A methionine on one of the target's helices lies at the middle of this site, with a valine and an alanine to one side and lysines to the other. The target is a Nudix domain-containing protein from Sordariomycetes fungi, and our binder is a 72-residue minibinder. Every structure and binding outcome here is a computational prediction, not a measured result.

Target sequence: MHPSFLSLAACFVLAVGANPVKPGSVDEGGSRSRCGVVAFEGNGKVWMVHSKADGLILPKGGYDSDKDSNMEDCVVREAKEEAGVDVIRSSIVALSVDDGSVHWFKCKVSGHGTRTDASLEGRKPPRALPVADAMTELKKDSKGKKKGMQKALKAATK

Starting binder: NREEILRRMLERARRMKNEKLIRMIRRAQGASGEEFEDIMFDLLWEIAEIRAEESTEDIEELARLYNELYAQ

Co-folded model of the target and the binder:
């Protein structure tokens, strides 16, 4: 059976490694699902990643049943792979955001870890931005593709 | 520090003649705890809306001050 990852982060699917990702990633609701994360740095900044199509966005990617036992596993994995940050697992909180198959969470990152540059295959490195600047980047959304992220960031600052 | 930052933010909102921002910031000056957090929540969105329409010196400084306030 072919892996069915709905992640558009092909760079996440190991653009360098080309390792296959297991098909059939599905949340407990039976829908193909993705996790998205508002990952806070200890100084009130939010980790963002570069999308080739959409500029700066929040990290998100497909649930992977090979690697994830729950959505928190997805958050930890995607934050590390997309933004190169280590999340504090006990800080993961689900956000009440309606964004289709994307389930949004907020979390805190380790304040002491070395940030690994996740710039793979020519992508710009992830950036931690102050909250107002992160929201400004998310509002650069002429195609309407960042509405869920805007809602997630807003919900996460409360 | 909060009081000083809010005073600077109010000054910028007044230079912009933005009554909505003025009201929100003045409410924040009189708030604490959960009420203050609710106002910060609304300010974030409003600042972003204004920046998306027009990037002036005043709104950019207001955003910088917001970030400083949030990091408290």
């Amino acid at each position: 059976m072919h892996p069915s990852f709905l992640s558009l982060a092909a760079c996440f699917v190991l653009a360098v490694g080309a390792n296959p990702v297991k098909p059939g990633s599905v949340d407990e609701g039976g829908s193909r699902s993705r996790c998205g994360v508002v990952a806070f740095e200890g100084n009130g900044k939010v980790w963002m990643v570069h999308s080739k199509a959409d500029g700066l966005i929040l990290p998100k990617g497909g649930y992977d049943s090979d690697k994830d036992s729950n959505m928190e596993d997805c958050v930890v994995r995607e934050a590390k792979e997309e933004a190169g940050v280590d999340v504090i697992r006990s800080s993961i909180v689900a956000l009440s955001v309606d964004d289709g198959s994307v389930h949004w969470f907020k979390c805190k990152v380790s304040g002491h870890g070395t940030r690994t540059d996740a710039s793979l295959e020519g992508r710009k490195p992830p950036r931690a931005l102050p909250v107002a600047d992160a929201m400004t980047e998310l509002k650069k959304d002429s195609k309407g593709k960042k509405k869920g992220m805007q809602k997630a960031l807003k919900a996460a600052t409360k | 520090n909060r009081e000083e930052i809010l005073r600077r933010m109010l000054e910028r909102a007044r230079r912009m003649k933005n009554e909505k921002l003025i009201r929100m910031i003045r409410r924040a000056q009189g708030a604490s705890g959960e009420e203050f957090e609710d106002i910060m929540f609304d300010l974030l969105w409003e600042i972003a809306e204004i920046r998306a329409e027009e990037s002036t010196e005043d709104i950019e400084e207001l955003a910088r001050l917001y970030n400083e306030l949030y990091a408290q």

The binder's third helix lies across that methionine, the target's M135, while its fourth meets the target's V131 and A132. Each trial mutates the parent sequence, meaning the best binder so far, and is compared with it.

## Trial 1: F41L, A48Q

This variant is predicted to bind less avidly than the parent sequence. Originally, F41 rests against the target's K154 and K158, and A48 against its M135 and K139. The variant has no reliable pose, so we cannot separate the smaller side chain at 41 from the larger at 48. We keep neither.

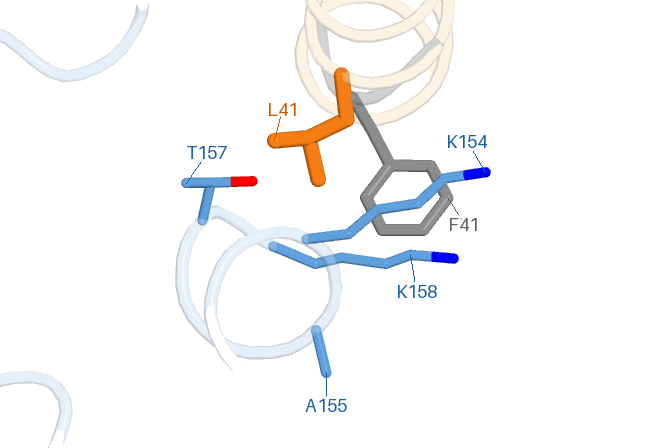
F41L laid onto the parent's pose, with the old side chain gray, the new one orange, and target residues including K154 and K158 blue. Only one of the repeated predictions is pictured each time, with dashes for its possible hydrogen bonds; the discussion ignores those that don't recur across predictions.

## Trial 2: W45E, Y70F

This variant is expected to bind far more tightly. W45 lies against the target's M135, Q150 and K154; glutamate instead forms salt bridges to its K139 and K154, and the binder's D42 now pairs with K154 too. F70 retains tyrosine's contacts with the target's G44, V131 and T157 and adds its F40. Charge pairing and shedding a hydroxyl in a largely nonpolar spot could both help. We carry both mutations forward.

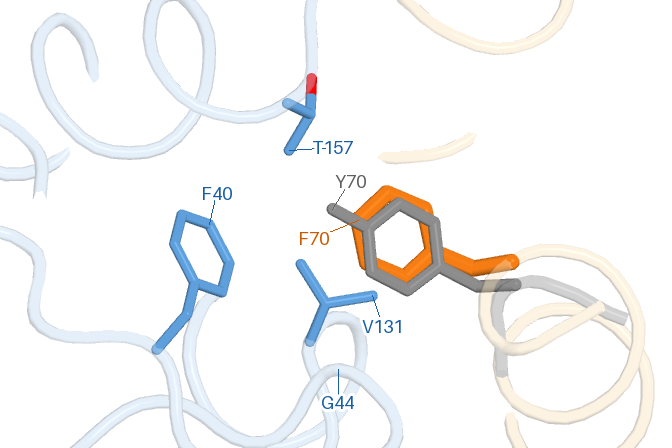
Y70F beside the target's F40, G44, V131 and T157.

## Trial 3: A52W, F70I, A71Q

Under these mutations, predicted affinity falls sharply, and no convincing pose remains. A52, against the target's K139, and A71, grazing its N43, both grow, while position 70 loses its ring. Crowding or poorer packing could be responsible.

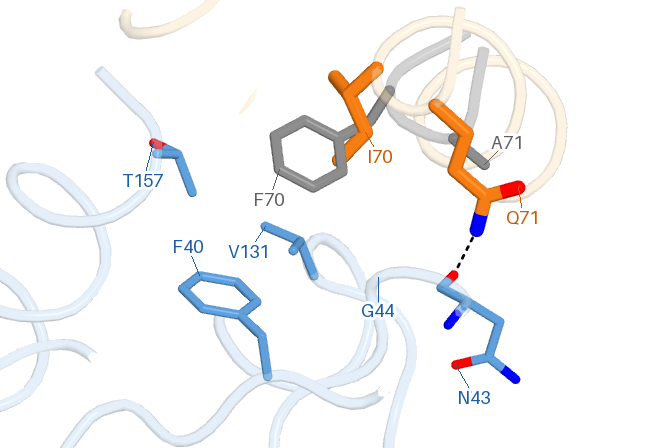
F70I and A71Q near the target's F40, N43 and V131.

## Trial 4: G30Q, E49D

The predicted affinity is essentially unaltered. Position 30 makes no lasting target contact either way, and the shorter aspartate preserves the salt bridge to the target's K139. Either acid seems to serve, and the parent sequence stays.

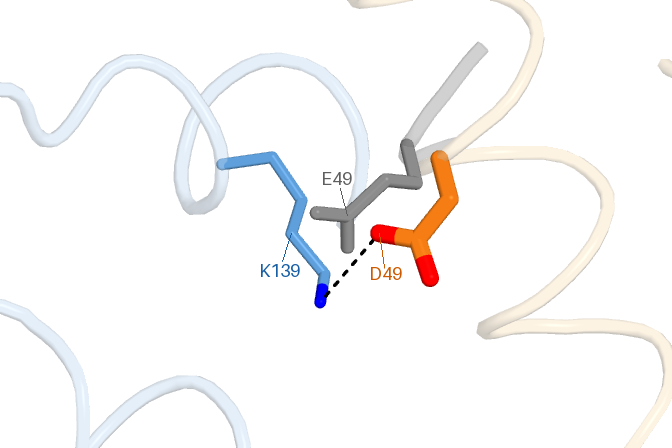
E49D with the target's K139.

## Trial 5: A48L, F70E, A71E

This variant is predicted to bind far less avidly, and it has no dependable pose. Leucine adds bulk where alanine already meets the target's M135. Glutamates replace both the ring against its F40 and V131 and the alanine near its N43. Burying a charge at 70 is plausibly costly.

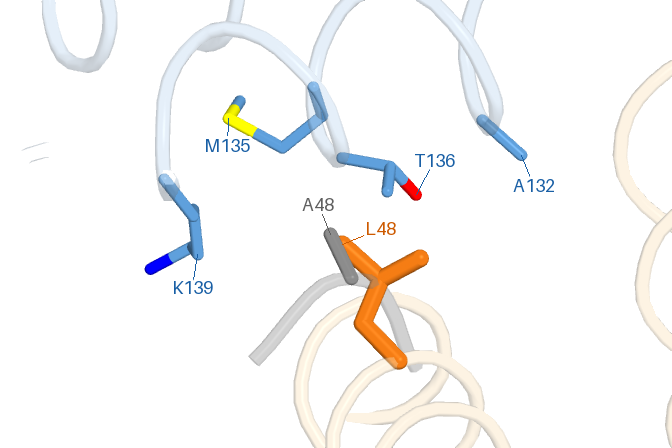
A48L among the target's A132, M135, T136 and K139.

## Trial 6: A48Q, E49M, F70Y

This variant is expected to bind much less tightly, and the model cannot place it with confidence. Methionine cannot replace E49's salt bridge to the target's K139, and position 70 regains its hydroxyl. Position 48 grows again, raising the suspicion that space beside the target's M135 is scarce.

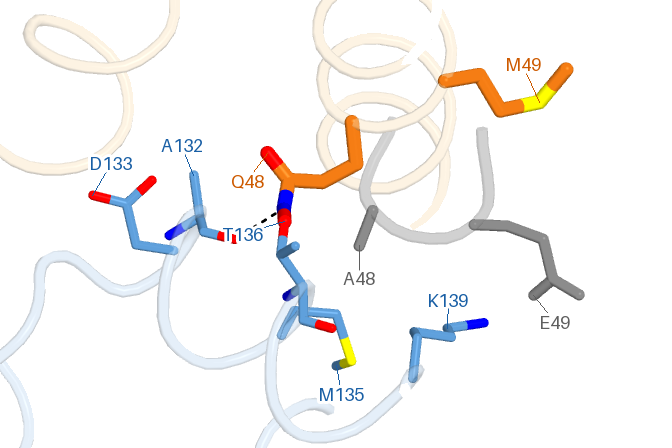
A48Q and E49M near the target's M135, T136 and K139.

## Trial 7: A48F, F70A

Here predicted affinity drops steeply, with no trustworthy pose. We have added a ring beside the target's M135 and removed one from beside its F40 and V131. The binder gains and loses the same side chain, but probably crowds one spot while emptying another.

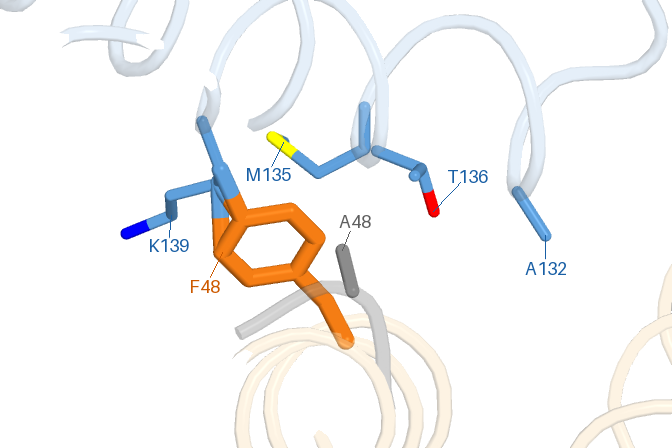
A48F beside the target's A132, M135, T136 and K139.

## Trial 8: L44D, R51L, F70Y

Predicted affinity is badly compromised, and the pose becomes uncertain. Aspartate puts a charge where L44 covers the target's nonpolar V131, A132 and M135. Leucine cannot make R51's salt bridge to the target's D133 or hydrogen bond to its T136. The returning hydroxyl at 70 may contribute too.

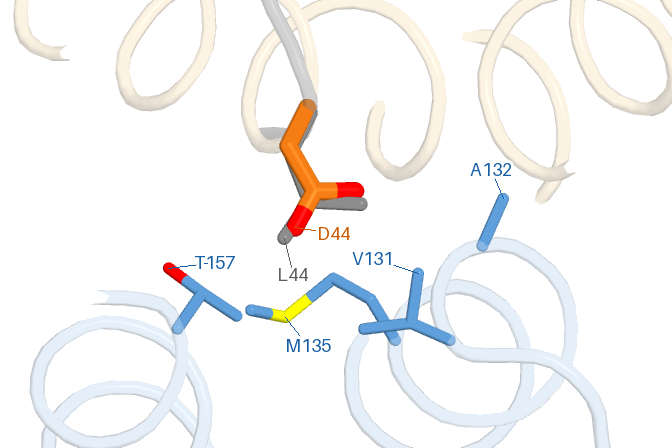
L44D laid onto the parent's pose, by the target's V131, A132 and M135.

## Trial 9: Y66A, F70V

This variant is predicted to bind much less avidly. It holds a pose, so we can see what goes missing. Y66 lies on the target's V131, whereas alanine only brushes A132. V70 still touches the target's V131 but gives up its F40, G44 and T157. The smaller pair apparently leaves this surface poorly covered.

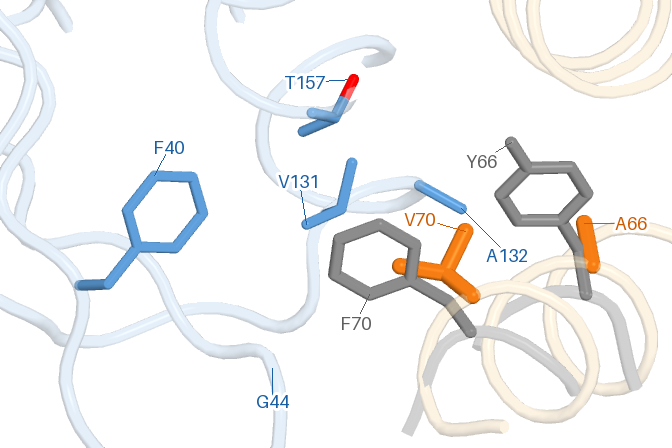
F70V and Y66A around the target's F40, V131 and A132.

## Trial 10: L44S, Y66D, N67D

This variant is expected to bind far less tightly, and no reliable pose emerges. Polar groups replace both L44 and Y66 against the target's V131. N67 hydrogen-bonds to the backbone of the target's V131 and A132, and aspartate lacks its amide donor. Any of these could hurt.

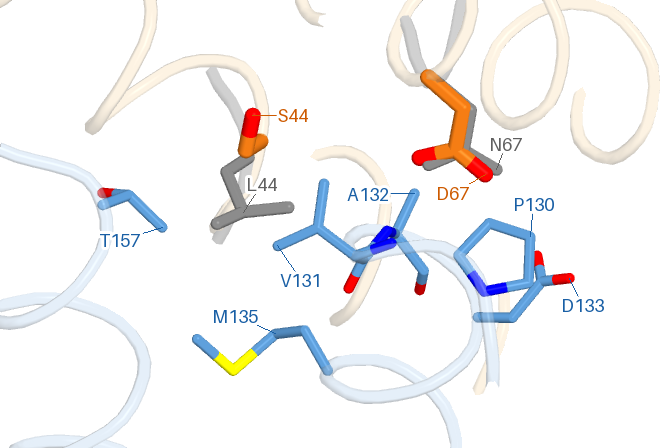
N67D and L44S laid onto the parent's pose, near the target's V131, A132 and M135.

## Trial 11: A48G, N67E

Under this pair, predicted affinity goes down sharply. G48 only skims the target's M135. E67 keeps the backbone hydrogen bonds, yet elsewhere the binder's Y66 leaves the target's V131, F70 leaves its F40, and D38 loses its salt bridge to K158. The longer, charged side chain may shift the binder, although glycine could also matter.

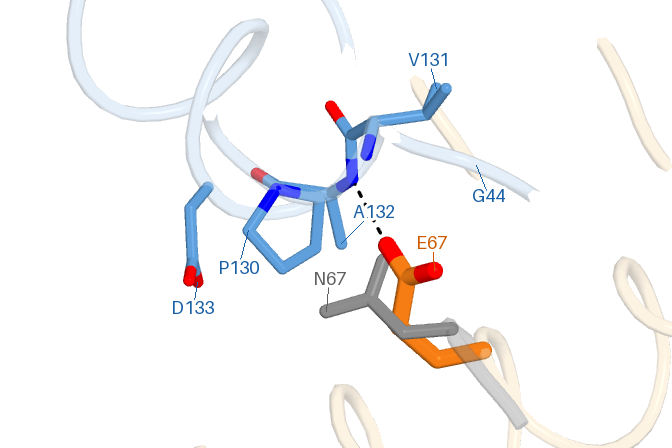
N67E beside the target's P130, V131, A132 and D133.

## Trial 12: F41A, A48G, E49D

Predicted affinity is greatly improved. A41 still touches the target's K154 and K158, G48 eases off its M135, and D49 keeps the bridge to K139. The binder's R51 gains a hydrogen bond to the target's A132 backbone. Smaller side chains may let the helix settle better, but the contacts do not explain so large a gain. All three go forward, and glycine's presence here makes N67E the likelier culprit in trial 11.

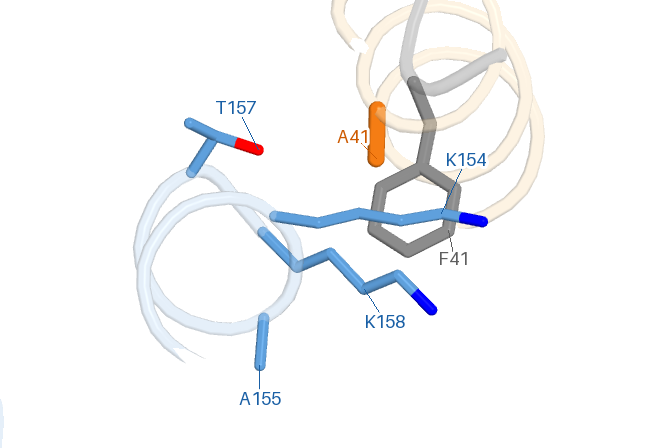
F41A against the target's K154, A155, T157 and K158.

## Trial 13: E37S, L44F

This variant is predicted to bind about as well as the new parent sequence. Serine touches the target's K158, as glutamate does. F44 keeps leucine's contacts and extends to the target's L153, K154 and T157. A larger hydrophobe evidently fits, but the extra contact brings no net predicted gain, so neither mutation is retained.

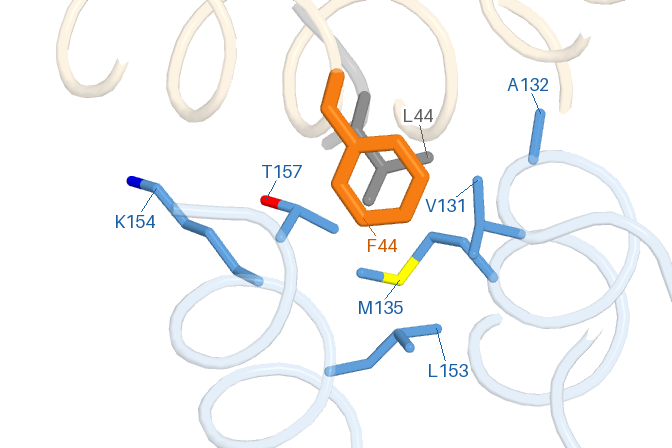
L44F among the target's V131, M135, L153 and T157.

## Trial 14: L44K, E45A, A63G

This variant is expected to bind much less tightly, with no credible pose. Lysine brings charge to the nonpolar patch around the target's M135, and alanine removes E45's bridges to its K139 and K154. A63 hardly touches the target's A132, though glycine could loosen the binder's helix.

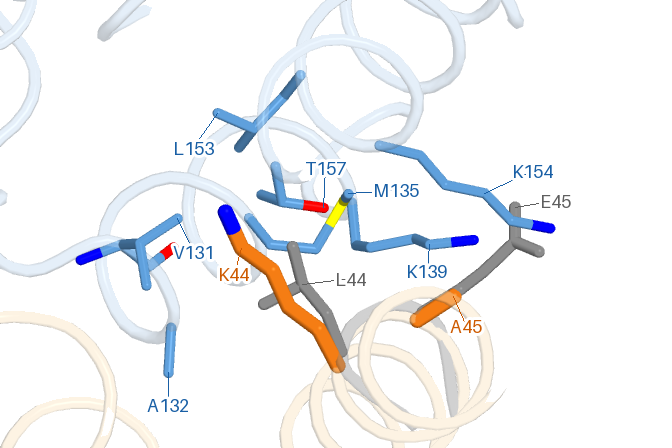
L44K and E45A laid onto the parent's pose, near the target's M135, K139 and K154.

## Trial 15: D38N, R51Y, A71G

Under these mutations, predicted affinity holds roughly steady. N38 gives up the bridge to the target's K158. Y51 still lies on its T136 but loses arginine's hydrogen bonds and bridge to D133, while G71, like alanine, grazes its N43. Those polar contacts look dispensable, perhaps offset by new packing elsewhere. The parent sequence stays.

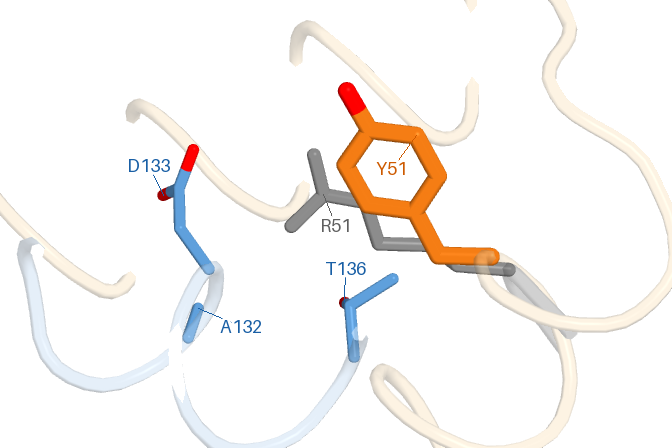
R51Y with the target's A132, D133 and T136.

## Trial 16: A41M, L44E, E45A

Predicted affinity is severely compromised, and the model finds no settled pose. Position 41 grows against the target's K154 and K158, E45's salt bridges go, and a charge faces the target's V131 and M135. Since even phenylalanine at 41 allows a pose, I suspect the other mutations more.

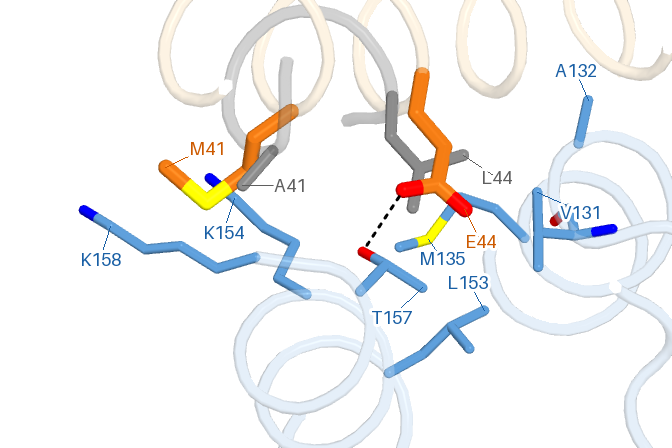
L44E and A41M near the target's V131, M135, K154 and K158.

## Trial 17: E45W, Y66F

This variant is predicted to bind about as well as the parent sequence, which we keep. Tryptophan trades the salt bridges for packing against the target's K139, Q150, K151 and K154. F66 covers its V131 as tyrosine does. Position 45 apparently accepts either chemistry, so we should not credit trial 2 to glutamate alone.

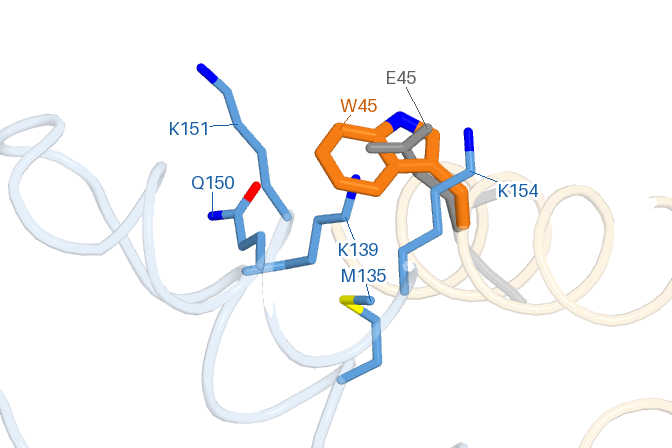
E45W among the target's K139, Q150, K151 and K154.

## Trial 18: L44E, E45N

This variant is expected to bind far less tightly, and its pose is unresolved. Asparagine cannot form E45's bridges to the target's lysines, but tryptophan manages without them. That points, without proof, to the charge replacing L44 against the target's V131, A132 and M135.

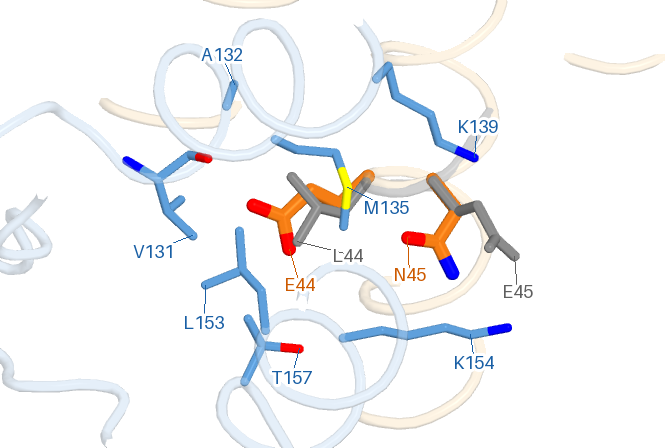
L44E and E45N laid onto the parent's pose, by the target's V131, M135, K139 and K154.

## What the target wants

The best design is that of trial 12, carrying F41A, W45E, A48G, E49D and Y70F. It is predicted to bind far better than the start, with a confidently modelled interface.

Final binder: NREEILRRMLERARRMKNEKLIRMIRRAQGASGEEFEDIMADLLEEIGDIRAEESTEDIEELARLYNELFAQ

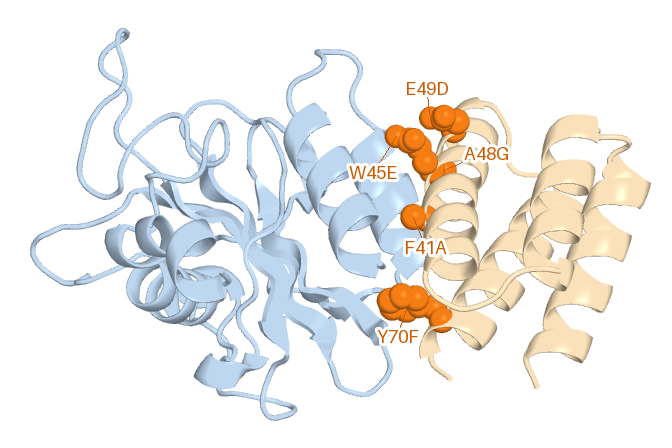
The final complex, with the target pale blue, the binder pale orange, and side chains that differ from the start as orange spheres.

The predictions favor nonpolar cover for the target's V131, A132 and M135: leucine or phenylalanine at binder position 44, an aromatic ring at 66, and phenylalanine at 70, reaching the target's F40. They favor asparagine at 67, bonded to the target's backbone, and small residues at 41 and 48. Acids at 42, 45 and 49 complement the target's K139 and K154, although tryptophan also serves at 45, and the salt bridges from 38 and 51 appear optional.

The predictions disfavor polar or charged residues at 44, bulk at 48, acids at 67, and losing the rings at 66 and 70. Because these mutations always come in combination, each preference remains an inference.